Biochemist: We have two chains to work with. The target is a GFA family protein from Pseudomonadota, possibly a single domain of it: MQRTARCHCGNLTVECRGEPVNVFMCHCEMCQRRTGTAFNLGAWFPQGDVKISGPRKSYQRSGELGAQWTFQFCPNCGTSVCWTLESVFPDQVGVAVGCFADPGFPAPTLSFYGARRHAWLTQPAATPSHLGTLGSELE
The starting binder is an 89-residue minibinder: MEEKPIILIIKKEDFEKVLKAPNNRLLSFKAKYIDENGKEKTAYVIIFKKDDKIYAFLPKGVLGELIPDEEDDEYIKFKVKILKNVHLQ

Folding the sequences together gives this model.
């Protein structure tokens, strides 16, 4: 099975083979600022199952404890479509679930930074919701 | 003060879910966590397998390898080999 994520204008495409390994909700401040919405919803795939095509630019930022995020976005429309975090998820690519525009896409399997979640937003009942980063308490 | 290894105690039925899952699939479980001071608490940990090894994300941002130590009919105990500290933000 193959799915294709696209930026808003369609110039940047990300072809993904197979099912995502993990699907995360993340409510942290940086994810809210990056997406311009209430949370990030990302699907992670093995690097070998991902093919990125079209024009793109990178934005890198350092997180806590030496985390180095690299985000790929379309230079024409600005959509942030995919990213890597090699220090935590080596050889994997995260892809913005919204860029598939597919309501049948697999549901989130974990949720992070629940302490930053908008109060009106509820989680899927089967999705564990951690208050902070990996290994934090459940909310 | 005496330092002790970090210990993680998990239900065998939960550990079997990790073994059946694909590599790198993160699963969240309720577990008994014994810190380096011997203090016990219930924690929610994230466990995954990769390359025939078992790993966990633990409290305080710890990423560790789970080394089998003891087991009984219902539970399996692991010693934690600390690899590094990690953070998503």
């Amino acid at each position: 099975m193959q799915r294709t994520a696209r930026c808003h204008c369609g110039n940047l495409t990300v072809e993904c083979r197979g099912e995502p390994v993990n699907v995360f909700m993340c409510h942290c401040e940086m994810c809210q600022r990056r997406t311009g919405t209430a949370f990030n919803l990302g699907a992670w795939f093995p690097q070998g199952d991902v093919k990125i095509s079209g024009p793109r630019k990178s934005y890198q930022r350092s997180g806590e404890l030496g985390a180095q995020w690299t985000f790929q976005f379309c230079p024409n429309c600005g959509t942030s479509v995919c990213w890597t975090l090699e220090s935590v998820f080596p050889d994997q690519v995260g892809v913005a679930v919204g860029c598939f525009a597919d309501p049948g896409f697999p549901a989130p399997t974990l949720s992070f930074y629940g302490a930053r979640r908008h109060a009106w937003l509820t989680q899927p009942a089967a999705t564990p919701s951690h208050l902070g980063t990996l290994g934090s308490e459940l909310e | 003060m005496e330092e002790k290894p970090i210990i993680l105690i998990i239900k065998k039925e939960d550990f079997e879910k990790v073994l059946k899952a694909p590599n790198n699939r993160l699963l969240s479980f309720k577990a008994k966590y014994i810190d380096e001071n011997g203090k016990e608490k219930t924690a929610y940990v994230i466990i995954f397998k990769k390359d025939d090894k078992i790993y966990a994300f633990l409290p305080k941002g710890v990423l560790g390898e789970l080394i089998p130590d003891e087991e009984d009919d219902e539970y399996i105990k692991f010693k934690v080999k600390i690899l590094k500290n990690v953070h998503l933000q």
Where do they meet?

Structural biologist: On the target, a greasy patch of V88, F89, L110, F112 and L134 lies beside polar groups on E64, Y113 and H130, with exposed backbone at V21, N22 and S87. The binder covers this with the loop at N24 to L26, several strands, and its tail, V86 to Q89. All structures and binding effects here come from a computer model scoring the interface; nothing is measured.

Biochemist: We have to decide which designs to keep. Should Y44F/K84V/L88W bind worse than the incumbent, here the starting binder? On strand 3, Y44 packs on target L138; on strand 6, K84's side chain hydrogen-bonds to the backbone of S87. In the tail, L88 packs on F89, F112 and L134, and its backbone bonds to W69 and T133.

Structural biologist: Yes, it is predicted to bind worse, so the incumbent stays. F44 keeps L138, but V84 has no polar group to reach S87. W88 shifts to V88, T133 and L134, losing F89 and F112. Tryptophan's bulk may suit that pocket poorly, though the three mutations aren't separated.

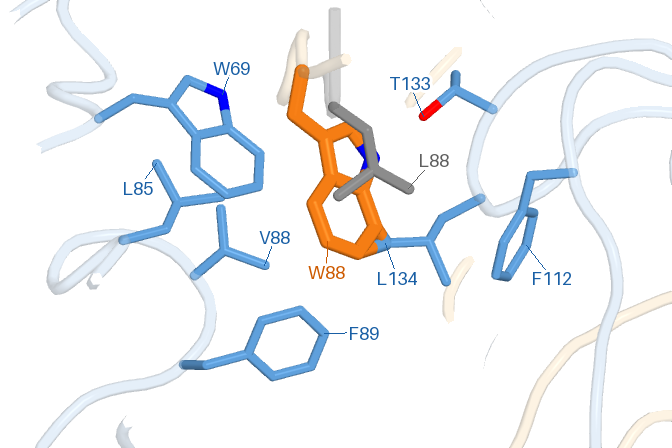
L88W, with the old side chain in gray, the new one in orange and target residues including F89, F112, T133 and L134 in blue. Only one of the repeated predictions is pictured each time, with dashes for its possible hydrogen bonds; the text follows the consensus of the predictions, so the two can differ.

Biochemist: True or false: R25H/L26Q/K84L would cost the binder some of its binding. In the loop, R25 packs on target V21 and its side chain bonds to that residue's backbone. L26 packs on N22, F24, F89 and L110, with a backbone bond to N22. K84 still holds S87.

Structural biologist: True, and the predicted loss is large; the mutations are dropped. The model cannot place this variant reliably, so its contacts can't be read. Polar glutamine in a greasy spot is one plausible problem, but any of the three could contribute.

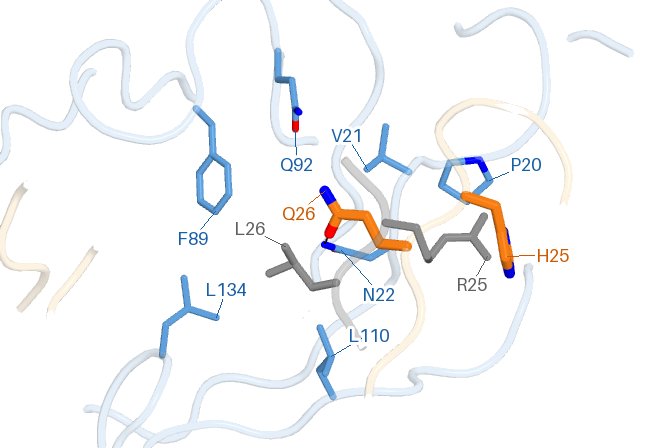
L26Q and R25H, with target residues including V21, N22, F89 and L110.

Biochemist: What happens to binding with I46M/F57L/Q89D? On strand 3, I46 packs on target F112, H130 and L134; on strand 4, F57 packs on V88 and L134. Tail residue Q89 packs on C28 and Y113, and its backbone bonds to E64 and Y113.

Structural biologist: It is expected to get weaker, and the incumbent is unchanged. M46 keeps its contacts, while L57 loses V88. D89 sits near E64, and its backbone now pairs with L65 and A67 instead. Two acids close together should repel, which may be part of the cost.

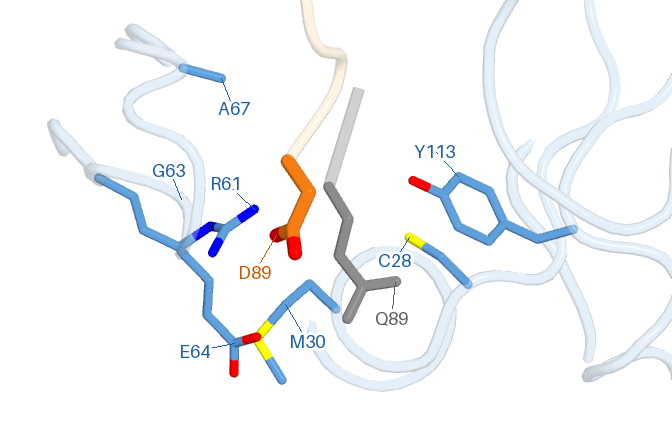
Q89D, with target residues including C28, E64, A67 and Y113.

Biochemist: Would I46T alone be considered an affinity-maturing change? That isoleucine sits against F112, H130 and L134.

Structural biologist: No, it is predicted to erode affinity, so I46 remains. T46 gains a hydrogen bond to H130 but gives up the packing, and the binder's S28 loses its contact with P128. One polar bond probably doesn't repay the lost greasy surface.

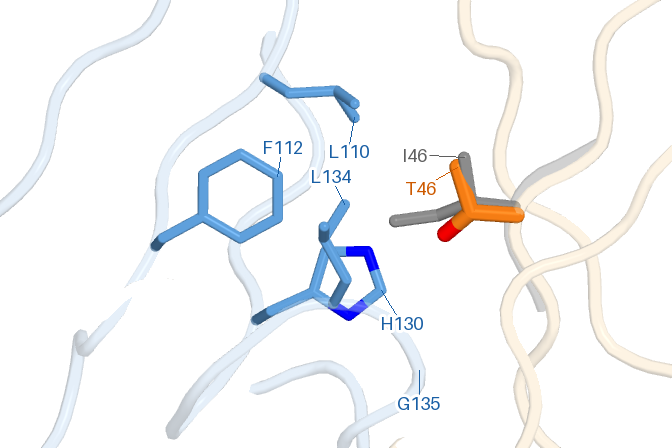
I46T, with target residues including F112, H130 and L134.

Biochemist: Now Q89H by itself, at the tail position that touches C28, Y113 and E64. Should we expect weaker binding than the incumbent's?

Structural biologist: Yes, the prediction is worse, and Q89 is kept. H89 does little more than graze A67, and all the listed glutamine contacts go. Neighboring L88 also comes off F112. Histidine's different shape may not fit here, and the tail appears to move with it.

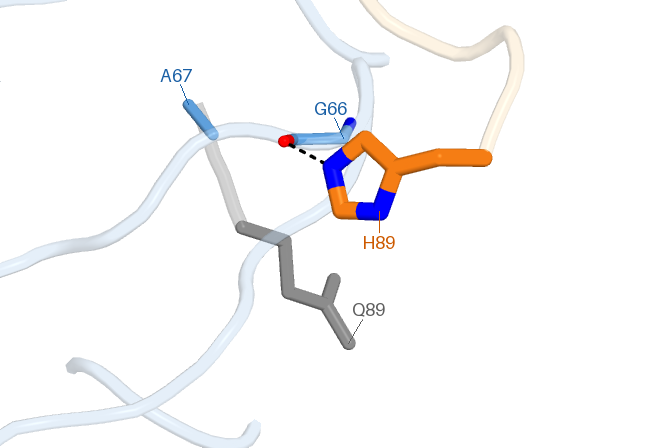
Q89H, with the old binder laid onto the new pose and target residues G66 and A67 drawn.

Biochemist: True or false: L88S would cost the binder some binding. This tests the leucine that packs on F89, F112 and L134 without any companion mutation.

Structural biologist: True, binding is predicted to drop, and the incumbent holds. S88 makes no lasting contact with the target. Nearby, K84 loses S87, V86 loses V88 and H87 loses L65. Serine is too small and polar to replace leucine's greasy packing, a likely reason the tail loosens.

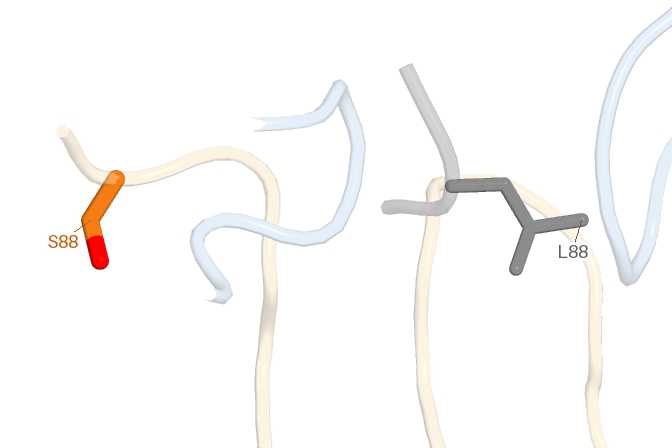
L88S, with the old binder laid onto the new pose; no target residue is close enough to be drawn.

Biochemist: And K84Y, also alone? The lysine's contact is the side-chain bond to the backbone of S87.

Structural biologist: The model has binding weakening, so K84 stays. Y84 still makes that bond, and Q89's backbone gains one to R61, but L88 loses F112. Perhaps the bulkier aromatic ring disturbs the tail; the retained bond clearly isn't the whole story.

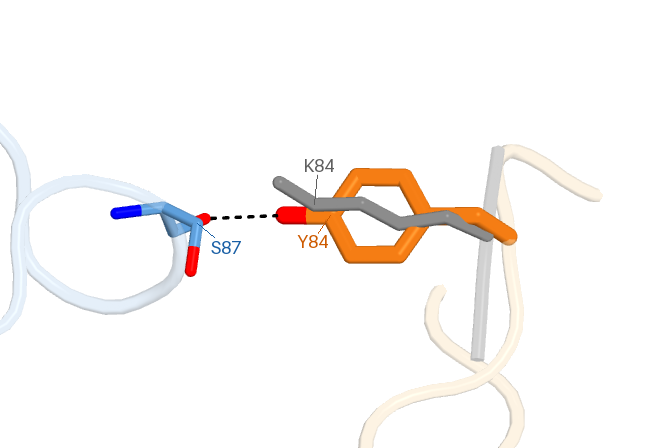
K84Y, with target residue S87.

Biochemist: Would H87S count as affinity-maturing? H87, in the tail, hydrogen-bonds to E64 and Y113 and packs on E64, L65 and T133.

Structural biologist: Yes, it is predicted to improve affinity, and it becomes the incumbent. S87 keeps both hydrogen bonds and the packing on E64 and L65, losing only T133. Q89 gains a backbone bond to R61 but leaves C28. A smaller side chain that still satisfies the polar partners may simply fit better.

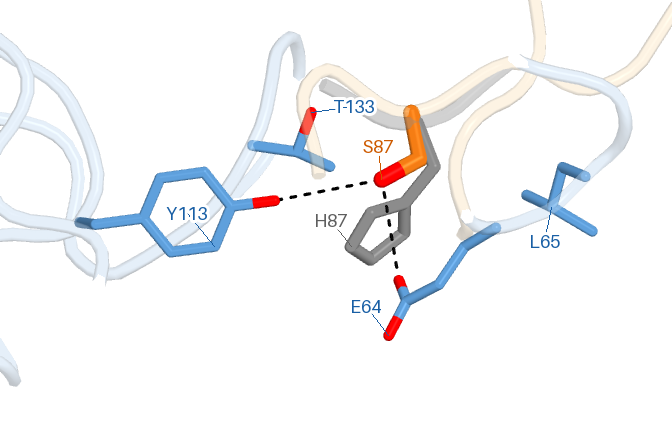
H87S, with target residues E64, L65, Y113 and T133.

Biochemist: With S87 in place, we weigh P22R/Y44H/D72S. Loop residues P22 and D72 have no steady target contact, while Y44 packs on L138. Does this variant bind worse than the incumbent?

Structural biologist: No, better, according to the model, so all three mutations are carried forward. R22 packs on V21 and its side chain bonds to the backbone of E19. H44 keeps L138, and S72 still touches nothing. The long, polar arginine offers the clearest explanation, but its share isn't isolated.

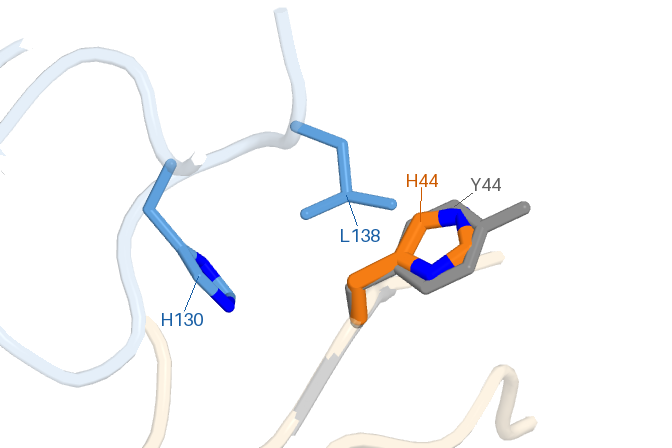
Y44H, with target residues H130 and L138.

Biochemist: True or false: L58R would cost the binder some of its binding. L58, on strand 4, only brushes L134 and G135.

Structural biologist: True, a loss is predicted, and L58 stays. R58 brushes the same two residues, so the contacts don't explain the result. A charge placed beside residues that offer it no partner is a possible cause.

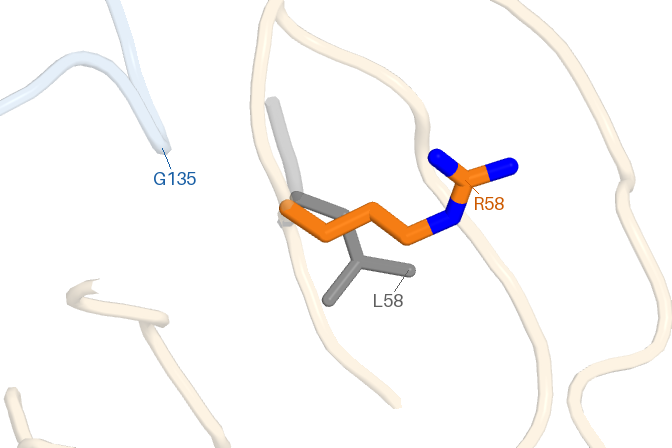
L58R, with target residue G135.

Biochemist: What becomes of binding with R22Y/N85S/L88Q? R22 holds E19 and V21, N85 on strand 6 packs on L65, and L88 fills its greasy pocket.

Structural biologist: It is predicted to weaken greatly, so the incumbent is retained. Y22 and S85 find no steady contact, and Q88 just skims E64. V86 swaps V88 for L65, and S87 loses E64. Polar glutamine is a poor stand-in for leucine, consistent with the serine result, but the other mutations may add to the damage.

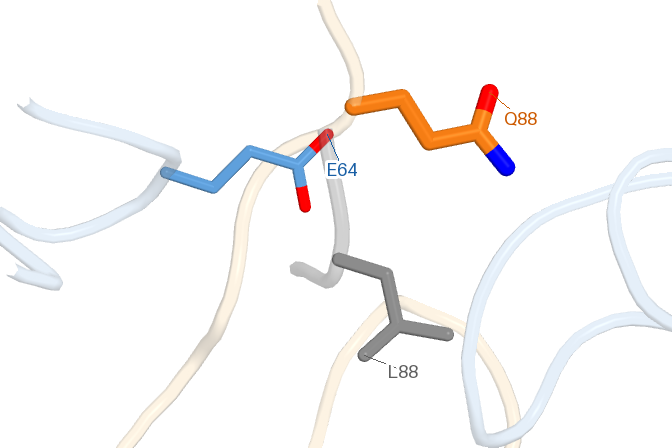
L88Q, with the old binder laid onto the new pose and target residue E64 drawn.

Biochemist: Is N24G/R25A/F57L affinity-maturing? N24's backbone bonds to N22, R25 holds V21, and F57 packs on V88 and L134.

Structural biologist: No, it is expected to erode affinity severely; none of it is kept. G24 preserves its backbone bond, but A25 merely grazes V21 and N22, and L57 again loses V88. S87 also loses L65 and Y113. Alanine lacks arginine's reach and charge, a likely contributor in an unseparated set.

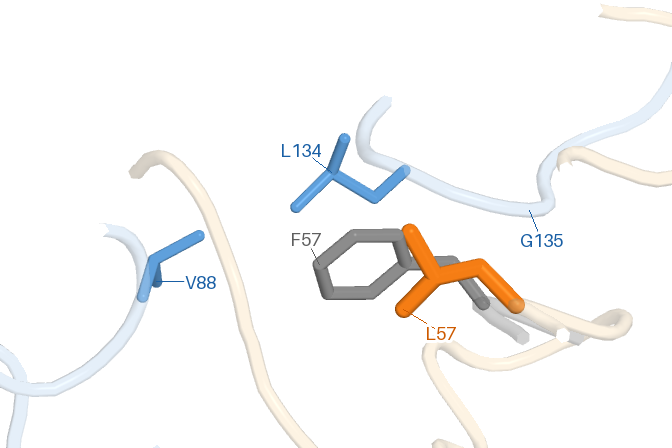
F57L, with target residues V88, L134 and G135.

Biochemist: Next is N23D/N24L/L26F, all in the first contact loop. N23 lightly touches V21, N24 bonds to N22 through its backbone, and L26 packs on N22, F24, F89 and L110. Is this worse than the incumbent?

Structural biologist: No, about the same by prediction, so the incumbent isn't replaced. D23 changes little, L24 adds packing on Q92, and F26 keeps every leucine contact and adds L134. Against that, R25 loses its packing on V21, and S87 and Q89 lose their bonds to Y113. Gains and losses may roughly cancel.

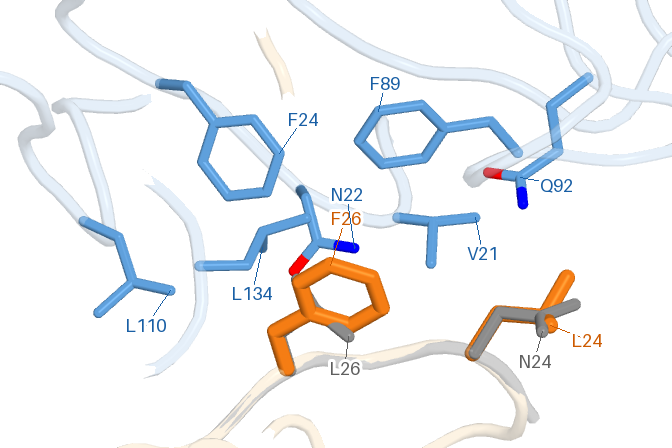
L26F and N24L, with target residues including N22, F89, Q92 and L134.

Biochemist: True or false: R25N/S28F/L88Y would cost the binder some binding. S28, on strand 2, packs on P128 and hydrogen-bonds to H130; R25 and L88 keep their usual partners.

Structural biologist: True, with a large predicted loss, and the mutations are discarded. The model finds no dependable placement, so we can't trace the new contacts. Phenylalanine is much larger than serine and can't hydrogen-bond to H130 through its side chain, but blame can't be assigned to one mutation.

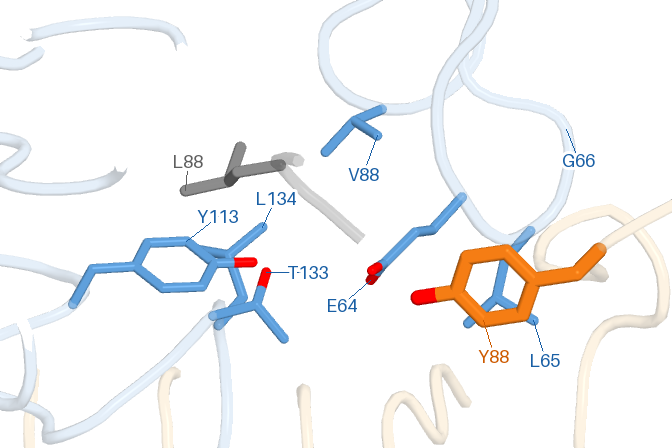
L88Y, with the variant laid onto the earlier design's pose and target residues including V88, T133 and L134.

Biochemist: What happens with S28Q/L58F/P59F? S28 has P128 and H130, while strand 4 neighbors L58 and P59 only skim the target around G135.

Structural biologist: Nothing much: binding is predicted to be roughly unchanged, and the incumbent stands. Q28 keeps P128 but loses H130. F58 is as lightly engaged as before, while F59's backbone pairs with G135 and G61's with L134. Those new backbone bonds may offset the lost one.

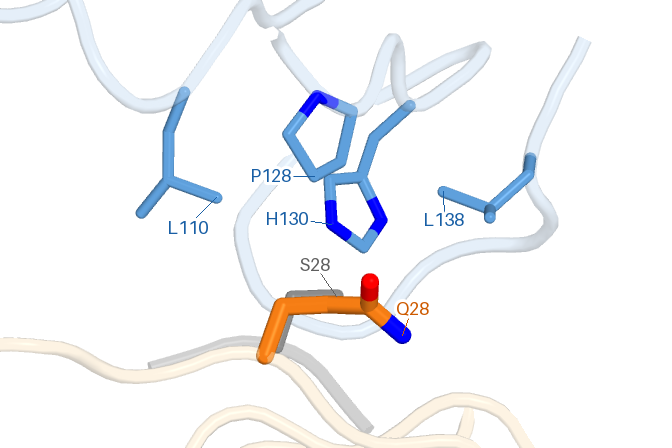
S28Q, with target residues L110, P128, H130 and L138.

Biochemist: Would L26H/S28I/K84Y mature affinity? The old residues cover the N22 and F89 area, the P128 and H130 pair, and the S87 backbone.

Structural biologist: No, the model predicts a steep loss, and we keep the incumbent. Again there is no trustworthy pose to read. Histidine is more polar than leucine, and isoleucine can't replace serine's hydrogen bond; either could hurt, alongside a tyrosine already predicted to be unfavorable alone.

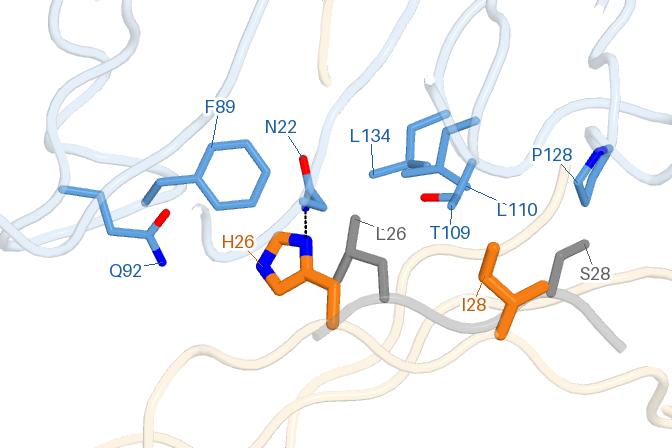
L26H and S28I, with target residues including N22, F89, L110 and P128.

Biochemist: R22H/K50A/L88E is the next candidate to keep or drop. R22 holds E19 and V21, K50 on strand 3 lightly touches P90, and L88 has its greasy pocket. Is it worse than the incumbent?

Structural biologist: Yes, far worse by prediction, so it is dropped. H22 and A50 have no steady contact, and E88 only skims E64. F57 and V86 both lose V88, and S87 loses its bond to E64. A negative charge replacing leucine, close to another acid, is a likely part of the problem.

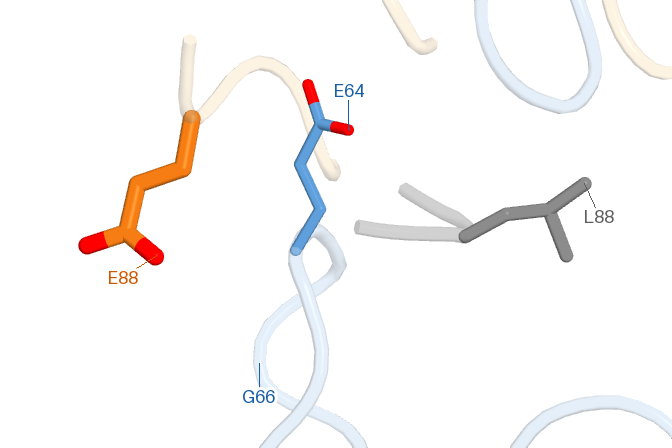
L88E, with the old binder laid onto the new pose and target residues E64 and G66 drawn.

Biochemist: True or false: L26M/F29L/G61D would cost the binder some binding. L26 has its four packing partners and backbone bond, F29 on strand 2 touches nothing, and G61 on strand 5 grazes L134.

Structural biologist: False; it is predicted to gain binding and becomes the incumbent. M26 keeps the N22 backbone bond and packs on N22 and F89, but leaves F24 and L110. I46 picks up L110, D61 packs on L65, and L29 remains contact-free. Flexible, greasy methionine may settle well here, though the gain belongs to the set.

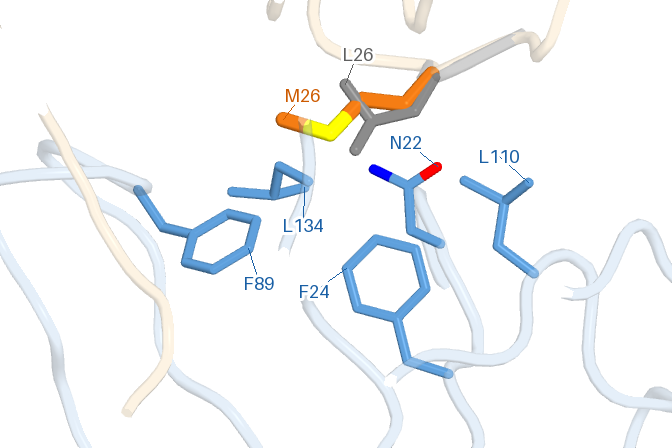
L26M, with target residues N22, F24, F89, L110 and L134.

Biochemist: What happens to this new incumbent with V86F/S87N/L88S? V86 packs on V88, S87 bonds to E64 and Y113, and L88 fills its pocket.

Structural biologist: Binding is predicted to get weaker, so the incumbent survives. F86 holds V88 and adds L65, but N87 and S88 have no steady contact, and Q89 loses its E64 backbone pairing and Y113 packing. The extra aromatic surface probably can't compensate for losing leucine's.

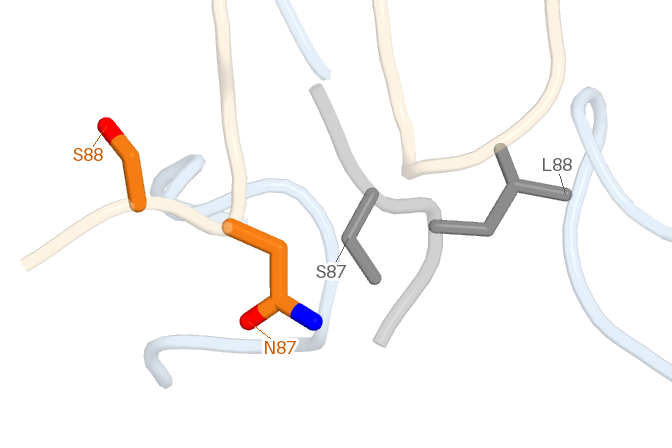
L88S and S87N, with the old binder laid onto the new pose; no target residue is close enough to be drawn.

Biochemist: Which design is best overall, and what does it carry?

Structural biologist: It is the incumbent with P22R, L26M, F29L, Y44H, G61D, D72S and H87S, predicted to bind far better than the starting binder.
Best design: MEEKPIILIIKKEDFEKVLKARNNRMLSLKAKYIDENGKEKTAHVIIFKKDDKIYAFLPKDVLGELIPDEESDEYIKFKVKILKNVSLQ

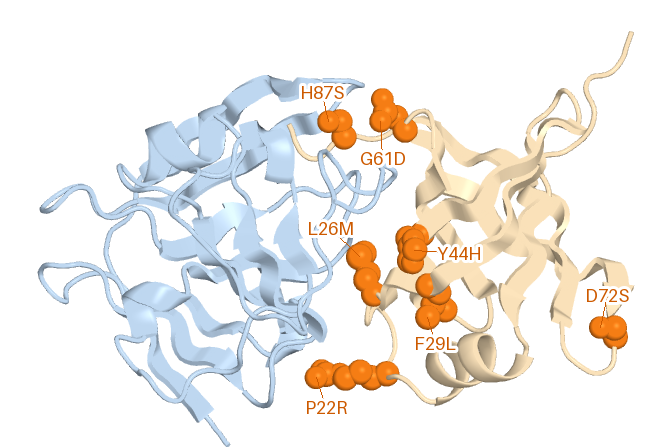
The whole final complex, with the target in pale blue, the binder in pale orange, and side chains that differ from the start as orange spheres.

Biochemist: What, then, does this target want from a binder?

Structural biologist: The predictions favor a greasy anchor at 88, and leucine is the best tried. Serine fails there alone, and sets with tryptophan, tyrosine, glutamine or glutamate all do worse. Next to it, 87 favors a small hydroxyl side chain facing E64 and Y113, while 89 favors glutamine over histidine or, less certainly, aspartate.

At 46, keep isoleucine's greasy bulk; threonine is worse alone. Phenylalanine at 57 looks useful for V88, but leucine was tried only in losing sets. Position 26 seems to want a greasy side chain: methionine comes with a gain and phenylalanine with no change, whereas glutamine and histidine appear in sets that collapse.

For the exposed backbone, the predictions favor lysine at 84 and arginine at 25 and 22, though the evidence for both arginines comes from combined mutations. At 28, small, polar serine is the safe choice; glutamine appears in a neutral set, phenylalanine and isoleucine in very poor ones. Avoid arginine at 58. Histidine at 44 and aspartate at 61 arrive in improved sets, so their own value remains open.